User: The target is dTDP-4-dehydrorhamnose 3,5-epimerase from Aeromonas: MEFISLAIPDVVLIKHRQYADERGSFMELFRHDLFARRCGDFCFVQDNLSRSRQGALRGLHYQIERPQGKLVQVISGTIFDVAVDLRPGSASHGQWVGQYLDADEPMSLWIPPGFAHGFYVTSEESTVLYKCTDYYCPEYERTLNWADPELAIAWPLMENIPLVLSDKDRQAPFYSLSKLIRK

The starting minibinder is: EYPAEAEFIVTDRDGRERTVPATITEYYEADDYVVFRVVARLADGRTIVQPAPVPKEDGRRSARFRVPYRLP

Predicted complex (target, then binder):
């Protein structure tokens, strides 16, 4: 199991070792001892599973209280996973990192508390498991708009694949409209 | 009711800008704004696909939108 800091160093890519033989394959998906040493001694209290079709985009979600750390793992398919730094006082506040996660190259992405999270499905479908360090609290959930021009997230949008958004994500507030070109 | 055409203002790594014709292929409406899905093909064969959020009153006007884009 290998731990790699991304451009925002507290966001950590975790590469899993997969052992294969004639029966199939095995990997250790989570080890608390290794994770705690590298990422912090967090307790994961809620696991979520999503299944999404190609072109689905979920996010960007965060909680204004009881912030969630998330360990994101792709069980099938491929996603482009995104974390936006919203930590008060952070030198990288309002910056983002993105990472492809592919079930056939087993990796996990650790997103600490204080980030907004979202992903875009590039495969025909994907199944995503993510472990949360705090419970989902709908009264505290907030959404940043995926298309915010200040964030300028470089989603790998596919030319001929319609984007699929929930109403909440589609209607999410923008950070700024000042970068829009008007007539 | 929404325009079908737009332009990218493409900035290369040297900071040079050029205007590239683009097509609005989809839109995603919200209460106060619309996000256009804007597509262009560059001369080198690359395809640009970008969201362009616009206030609804501006998005319903018969006007050509210019969307900034920085080449990686």
């Amino acid at each position: 199991m290998e731990f790699i800091s991304l451009a925002i160093p507290d966001v950590v890519l975790i590469k899993h070792r997969q052992y294969a033989d004639e029966r199939g394959s095995f990997m250790e998906l989570f080890r608390h001892d290794l994770f705690a040493r590298r990422c912090g001694d967090f307790c994961f209290v809620q696991d979520n599973l999503s299944r999404s079709r190609q072109g689905a985009l979920r996010g960007l979600h965060y909680q204004i209280e009881r912030p969630q750390g998330k360990l994101v793992q792709v069980i099938s398919g491929t996603i482009f996973d995104v974390a936006v730094d919203l930590r008060p006082g952070s030198a990288s506040h309002g910056q983002w990192v993105g990472q492809y996660l592919d079930a056939d190259e087993p990796m996990s992405l650790w997103i600490p508390p204080g980030f907004a999270h979202g992903f875009y499905v590039t495969s025909e479908e994907s199944t995503v498991l993510y472990k949360c360090t705090d419970y989902y609290c709908p009264e505290y959930e907030r959404t940043l708009n995926w298309a915010d021009p200040e964030l300028a997230i470089a989603w790998p949008l596919m030319e001929n694949i319609p984007l699929v958004l929930s109403d909440k994500d589609r209607q999410a507030p923008f950070y700024s409209l000042s970068k829009l070109i008007r007539k | 009711e929404y325009p079908a055409e737009a332009e990218f203002i493409v900035t290369d790594r040297d900071g040079r800008e050029r205007t590239v014709p683009a097509t609005i292929t989809e839109y995603y409406e919200a209460d106060d704004y619309v996000v256009f899905r804007v597509v262009a093909r560059l001369a080198d064969g690359r395809t640009i696909v970008q969201p362009a959020p616009v206030p609804k009153e501006d998005g319903r006007r018969s006007a050509r939108f210019r969307v900034p884009y920085r080449l990686p």

Where do they meet?

Expert: The binder's sheet lies across a mostly looped surface of the target, whose residues here are all numbered above 100. Binder Tyr28 touches Leu163 and Arg170, Val35 and Pro51 cover Trp146, Tyr33 and Pro53 meet Phe174, and Arg37 hydrogen-bonds to the target's backbone. Structures and binding effects alike are computed, so they are plausible estimates rather than measurements.

User: What happens if the binder takes tyrosine 28 to aspartate, valine 49 to threonine and proline 55 to leucine?

Expert: Predicted binding is far weaker, with no reliable placement on the target. A short, charged aspartate probably cannot replace the ring lying against Leu163 and Arg170, though the trial does not separate the mutations.

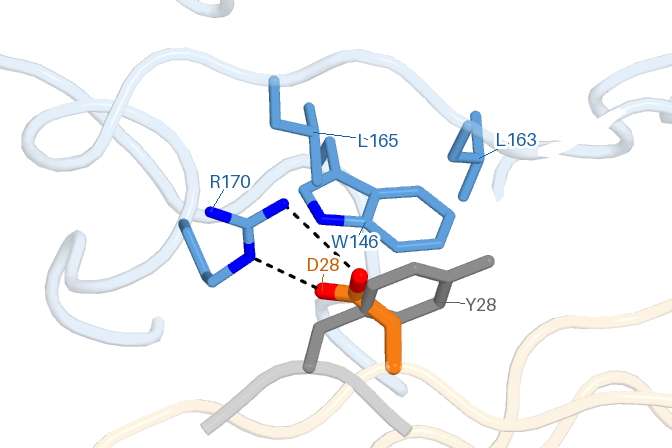
Tyrosine 28 to aspartate near Trp146, Leu163 and Arg170, with the old side chain gray, the new one orange and the target blue. Each close-up shows one of several predicted models, with close polar atoms joined by dashes; the description keeps to bonds found in a majority of the models.

User: And threonine 47 to valine, glutamine 50 to alanine and proline 55 to leucine?

Expert: This is a far better predicted binder and becomes the parent, with all three mutations kept. Pro55 only grazes Leu180, whereas Leu55 rests against it and forms a backbone hydrogen bond with Ile181, perhaps using the amide hydrogen that proline lacks. Val47 and Ala50 make only light contact, while binder Tyr28 gains a hydrogen bond to Trp146. No single mutation can claim the gain.

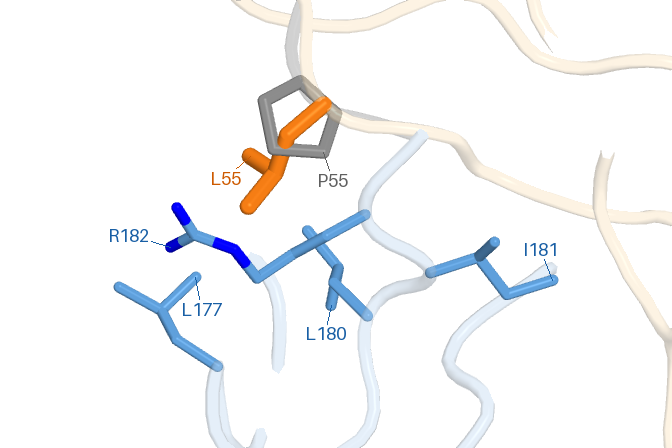
Proline 55 to leucine beside target Leu180 and Ile181.

User: What about tyrosine 33 to glutamate, alanine 50 to glycine and leucine 55 to methionine?

Expert: Predicted affinity decreases sharply, and the binding position becomes uncertain. The parent's Tyr33 lies against Phe174 and hydrogen-bonds to Asn145 and the backbone of Arg170 and Ala172, a combination glutamate is unlikely to reproduce. Glycine may also loosen its strand, and methionine may fit Leu180 less well.

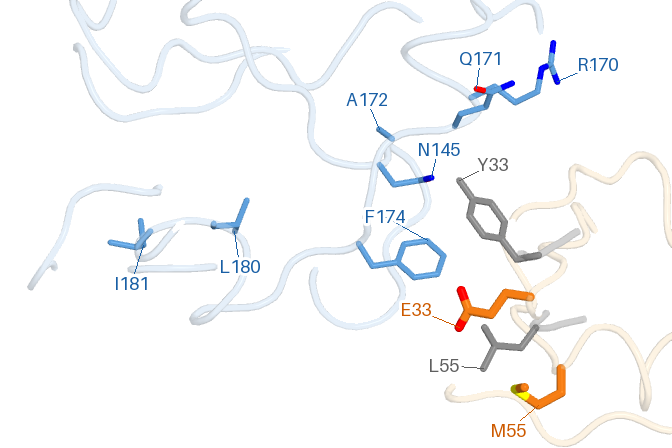
Tyrosine 33 to glutamate and leucine 55 to methionine, with target Asn145, Phe174 and Leu180.

User: Glutamate 29 to asparagine, alanine 30 to serine and valine 54 to leucine?

Expert: Predicted binding is greatly reduced. Val54 sits against Ile181 and the other two brush Gln171, but none of the replacements keeps a lasting contact. The binder shifts, and Tyr28 loses its hold on Trp146 and Leu165. The old contacts hardly explain so large an effect.

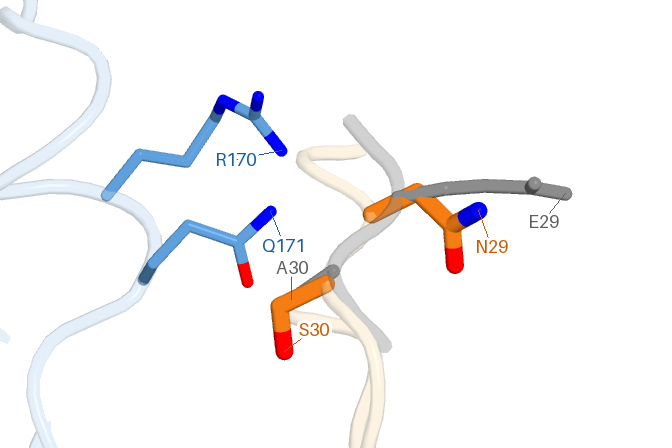
Alanine 30 to serine and glutamate 29 to asparagine near target Arg170 and Gln171.

User: How do alanine 30 to lysine, valine 35 to leucine and arginine 64 to tyrosine fare?

Expert: They are predicted to impair binding severely, leaving no dependable binding mode. All three original residues touch the target only lightly. Lysine brings positive charge near Arg170 and leucine may crowd Trp146, but both explanations are inferences.

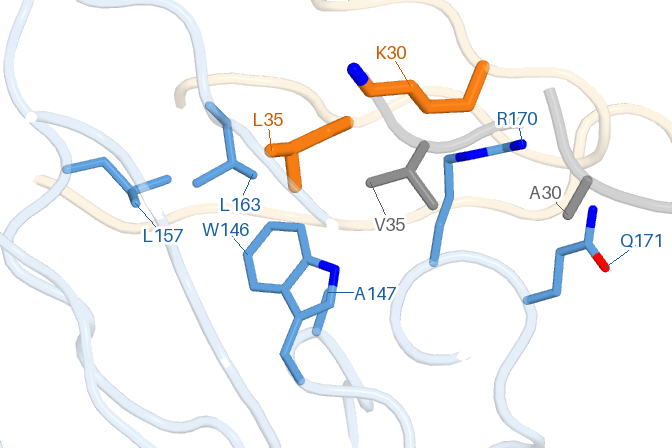
Valine 35 to leucine and alanine 30 to lysine, with target Trp146, Ala147 and Arg170.

User: Tyrosine 28 to methionine, arginine 64 to lysine and phenylalanine 65 to leucine?

Expert: The result is a poorer predicted binder. Met28 still touches Trp146 and Arg170, and trades Leu165 for Leu163, but loses the hydrogen bond to Trp146. Leu65 makes less contact with Ile181 than the larger phenylalanine, and Lys64 drifts from Lys183. These losses may add up.

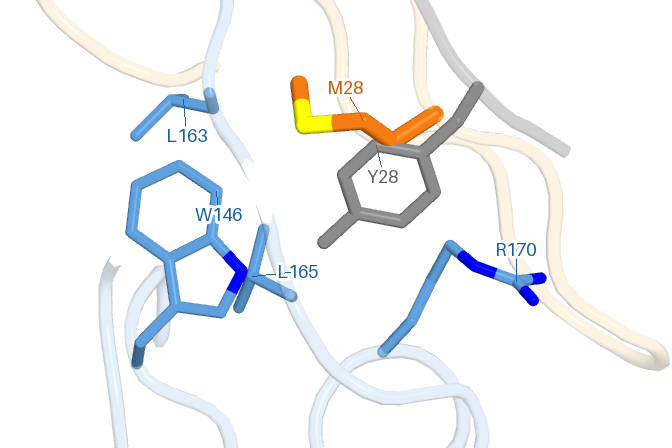
Tyrosine 28 to methionine among target Trp146, Leu163, Leu165 and Arg170.

User: What of glutamate 26 to arginine, glutamate 29 to arginine and leucine 55 to isoleucine?

Expert: Predicted binding is much weaker, and the binder finds no convincing position. The parent's Glu26 hydrogen-bonds to the Leu163 backbone, presumably as an acceptor, a role arginine's side chain cannot fill. Arg29 adds positive charge near Arg170, and isoleucine's earlier branch may disturb the fit at Leu180.

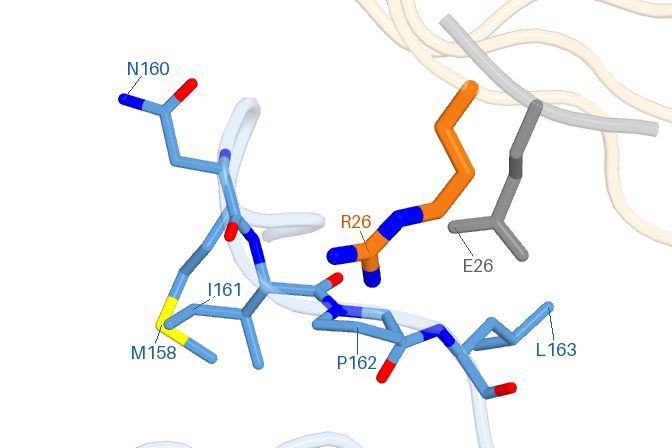
Glutamate 26 to arginine, overlaid on the parent's pose near target Pro162 and Leu163.

User: Glutamate 29 to histidine, arginine 37 to glutamate and alanine 52 to tyrosine?

Expert: Predicted affinity decreases steeply, with no trustworthy complex. Arg37 hydrogen-bonds to the backbone of Met158, Glu159 and Ile161. Glutamate cannot donate those bonds and may repel Glu159, while Tyr52 adds bulk where alanine just reaches Ile181.

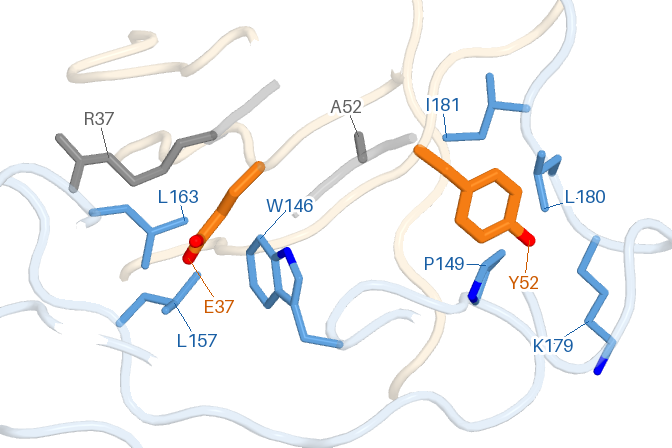
Arginine 37 to glutamate and alanine 52 to tyrosine, overlaid on the parent's pose near target Leu157, Leu163 and Ile181.

User: And glutamate 29 to lysine, alanine 52 to leucine and arginine 66 to tyrosine?

Expert: This is a much poorer predicted binder, again without a credible placement. The original residues only skim Gln171 or Ile181, so lost contacts explain little. Position 52 may lack room for a large side chain.

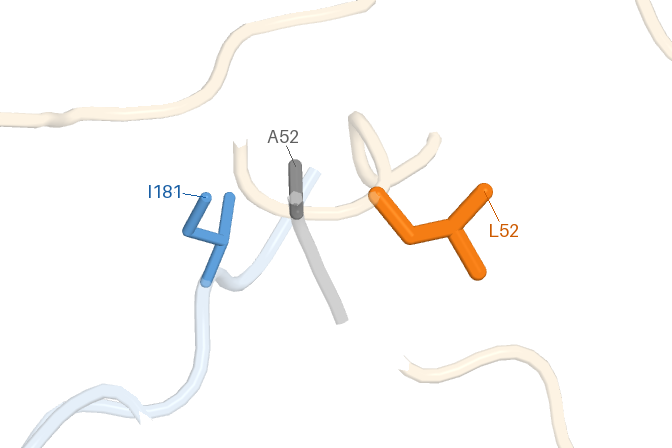
Alanine 52 to leucine, overlaid on the parent's pose beside target Ile181.

User: Aspartate 14 to serine, valine 49 to threonine and alanine 50 to glutamine?

Expert: Predicted binding is strongly reduced. Val49 lies against Leu157 and Glu159, whereas Thr49 just brushes Trp155 and Leu157. Gln50 skims Ala152 through Ala154, and position 14 stays off the interface. Binder Glu26 and Tyr33 each lose a bond to the target's backbone, suggesting a looser fit overall.

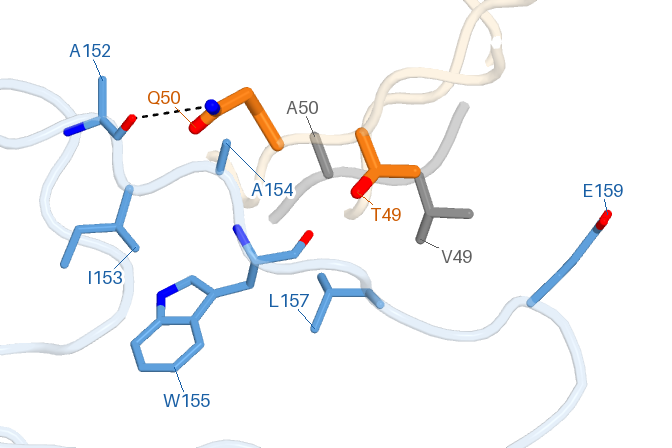
Valine 49 to threonine and alanine 50 to glutamine, with target Ala154, Trp155 and Leu157.

User: What do valine 47 to histidine, proline 53 to tryptophan and alanine 63 to tryptophan do?

Expert: They are predicted to impair binding greatly. His47 gains a hydrogen bond to Glu159, and Trp63 makes no stable contact. Trp53 retains proline's contacts with Pro149 and Phe174 but loses the backbone bond to Ile181. Binder Glu26, Tyr28 and Tyr33 lose hydrogen bonds too, so the bulky ring may be unseating the sheet.

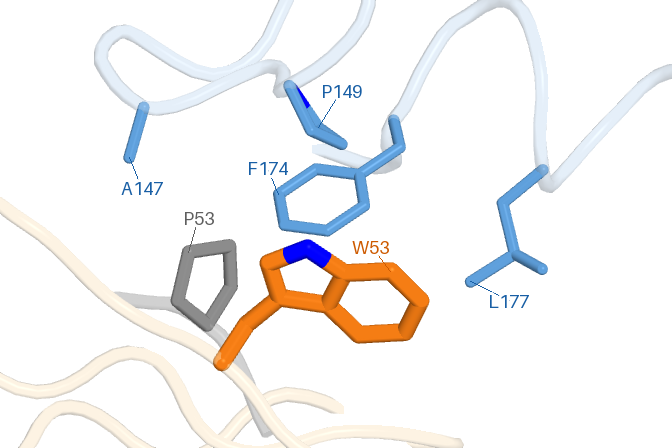
Proline 53 to tryptophan beside target Pro149 and Phe174.

User: Glutamate 29 to methionine, arginine 41 to asparagine and valine 49 to alanine?

Expert: Predicted binding is far weaker, and the docking is unresolved. Neutral asparagine cannot keep Arg41's salt bridge with Glu159, and alanine offers less surface to Leu157 than valine. Together they probably weaken the same edge of the interface.

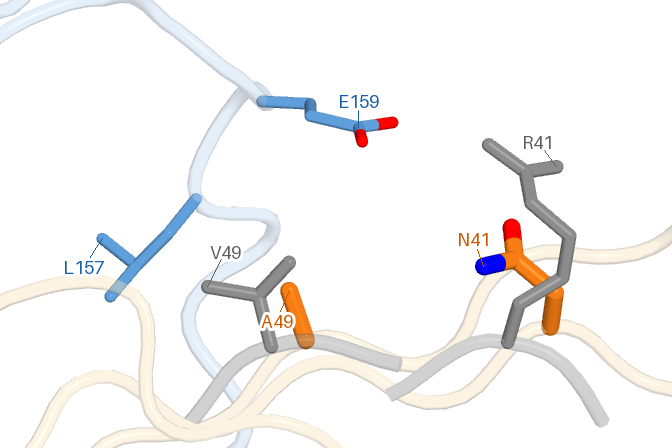
Valine 49 to alanine and arginine 41 to asparagine near target Leu157 and Glu159.

User: Glutamate 1 to arginine, isoleucine 24 to alanine and valine 49 to threonine?

Expert: Predicted binding is improved, and this becomes the parent, carrying all three mutations. The binder shifts, and Thr49 meets Pro156 instead of Leu157 and Glu159. Binder Tyr27 now lies against Leu157 and Met158 and bonds to the target's backbone, while Glu26, Tyr28 and Tyr33 give up their bonds to Leu163, Trp146 and Asn145, respectively. Positions 1 and 24 make no lasting contact, so the cause of the shift is unclear. Thr49 also appears in two much poorer predicted binders, so its effect may depend on the accompanying mutations.

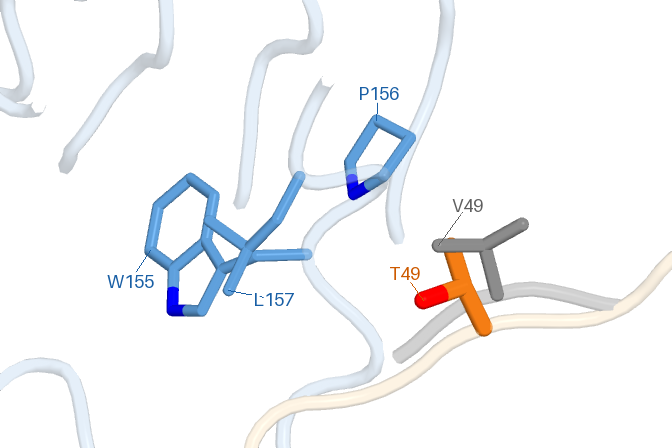
Valine 49 to threonine near target Trp155, Pro156 and Leu157, with the old binder overlaid on the new pose.

User: What about tyrosine 27 to lysine, valine 35 to glutamate and leucine 55 to lysine?

Expert: Predicted affinity decreases dramatically, and no clear binding mode remains. In this parent, Tyr27 covers Leu157 and Met158, Val35 touches Trp146, and Leu55 now meets Phe174. Putting charges against all three nonpolar patches is probably costly.

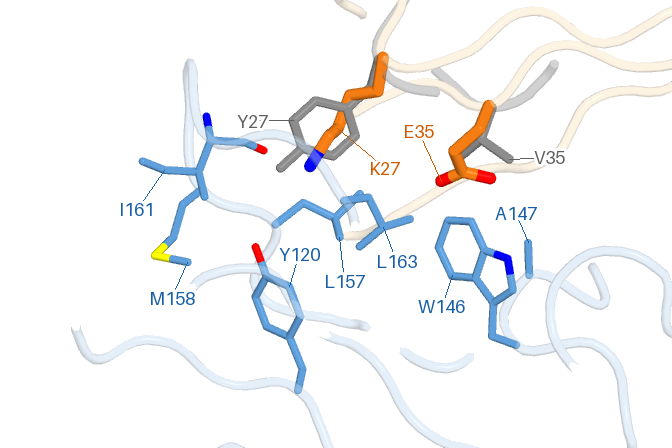
Tyrosine 27 to lysine and valine 35 to glutamate, overlaid on the parent's pose near target Trp146, Leu157 and Met158.

User: Tyrosine 28 to methionine, alanine 30 to isoleucine and arginine 37 to lysine?

Expert: Predicted binding is much reduced. Met28 keeps Trp146 but loses Leu163, Leu165 and Arg170, although Ile30 adds contact with Trp146. Lys37 touches Leu157 without arginine's bond to its backbone or its reach to Met158 and Glu159, so positive charge alone seems insufficient. Binder Tyr27 also loses its backbone bonds to Met158 and Ile161.

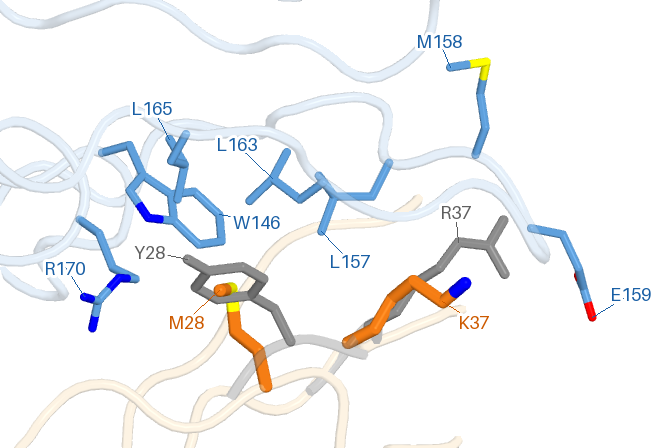
Tyrosine 28 to methionine and arginine 37 to lysine, with target Trp146, Leu157 and Arg170.

User: And tyrosine 27 to methionine, tyrosine 28 to valine and arginine 37 to histidine?

Expert: That is a far poorer predicted binder. Met27 finds nonpolar contacts but has no hydroxyl for hydrogen bonding, the smaller Val28 loses Trp146, and His37 retains only contact with Leu157. The binder shifts, and its Asp31 gains bonds to Gln171, apparently too little to compensate.

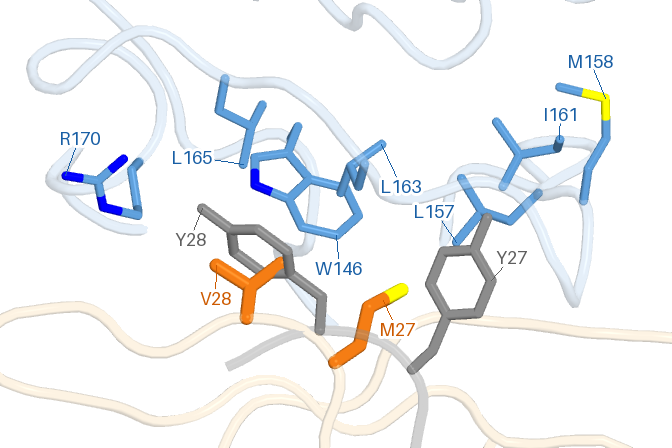
Tyrosine 28 to valine and tyrosine 27 to methionine, with target Trp146, Leu157 and Leu163.

User: Which design comes out best?

Expert: The current parent, with Arg1, Ala24, Val47, Thr49, Ala50 and Leu55. Its predicted binding is far stronger than the starting design's, and its interface is modelled with confidence.

Its sequence is: RYPAEAEFIVTDRDGRERTVPATATEYYEADDYVVFRVVARLADGRVITAPAPVLKEDGRRSARFRVPYRLP

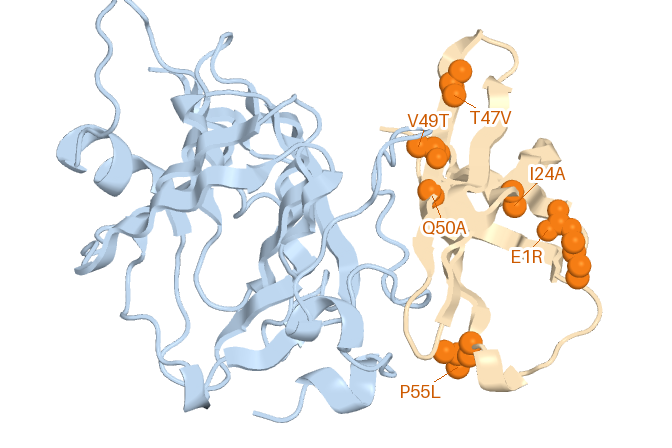
The final complex, with the target pale blue, the binder pale orange and side chains that differ from the start as orange spheres.

User: What does this target want from a binder?

Expert: The predictions favor side chains that both cover nonpolar surface and make hydrogen bonds. Binder Tyr27 lies on Leu157 and Met158 and bonds to the backbone of Met158 and Ile161. Tyr33 meets Phe174 and bonds to Trp146 and the Arg170 backbone, while Arg37 reaches the Leu157 backbone. Tyr28 supplies a broad ring across Trp146, Leu163, Leu165 and Arg170.

Around these, the predictions favor compact residues: Val35 and Pro51 on Trp146, Thr49 on Pro156, Ala50 on Ala154, and Pro53 and Leu55 on Phe174. They disfavor replacing those tyrosines or Arg37, placing charges against the nonpolar patches, and adding bulk at positions 52 and 53. Because every trial combines mutations, each of these preferences is an inference.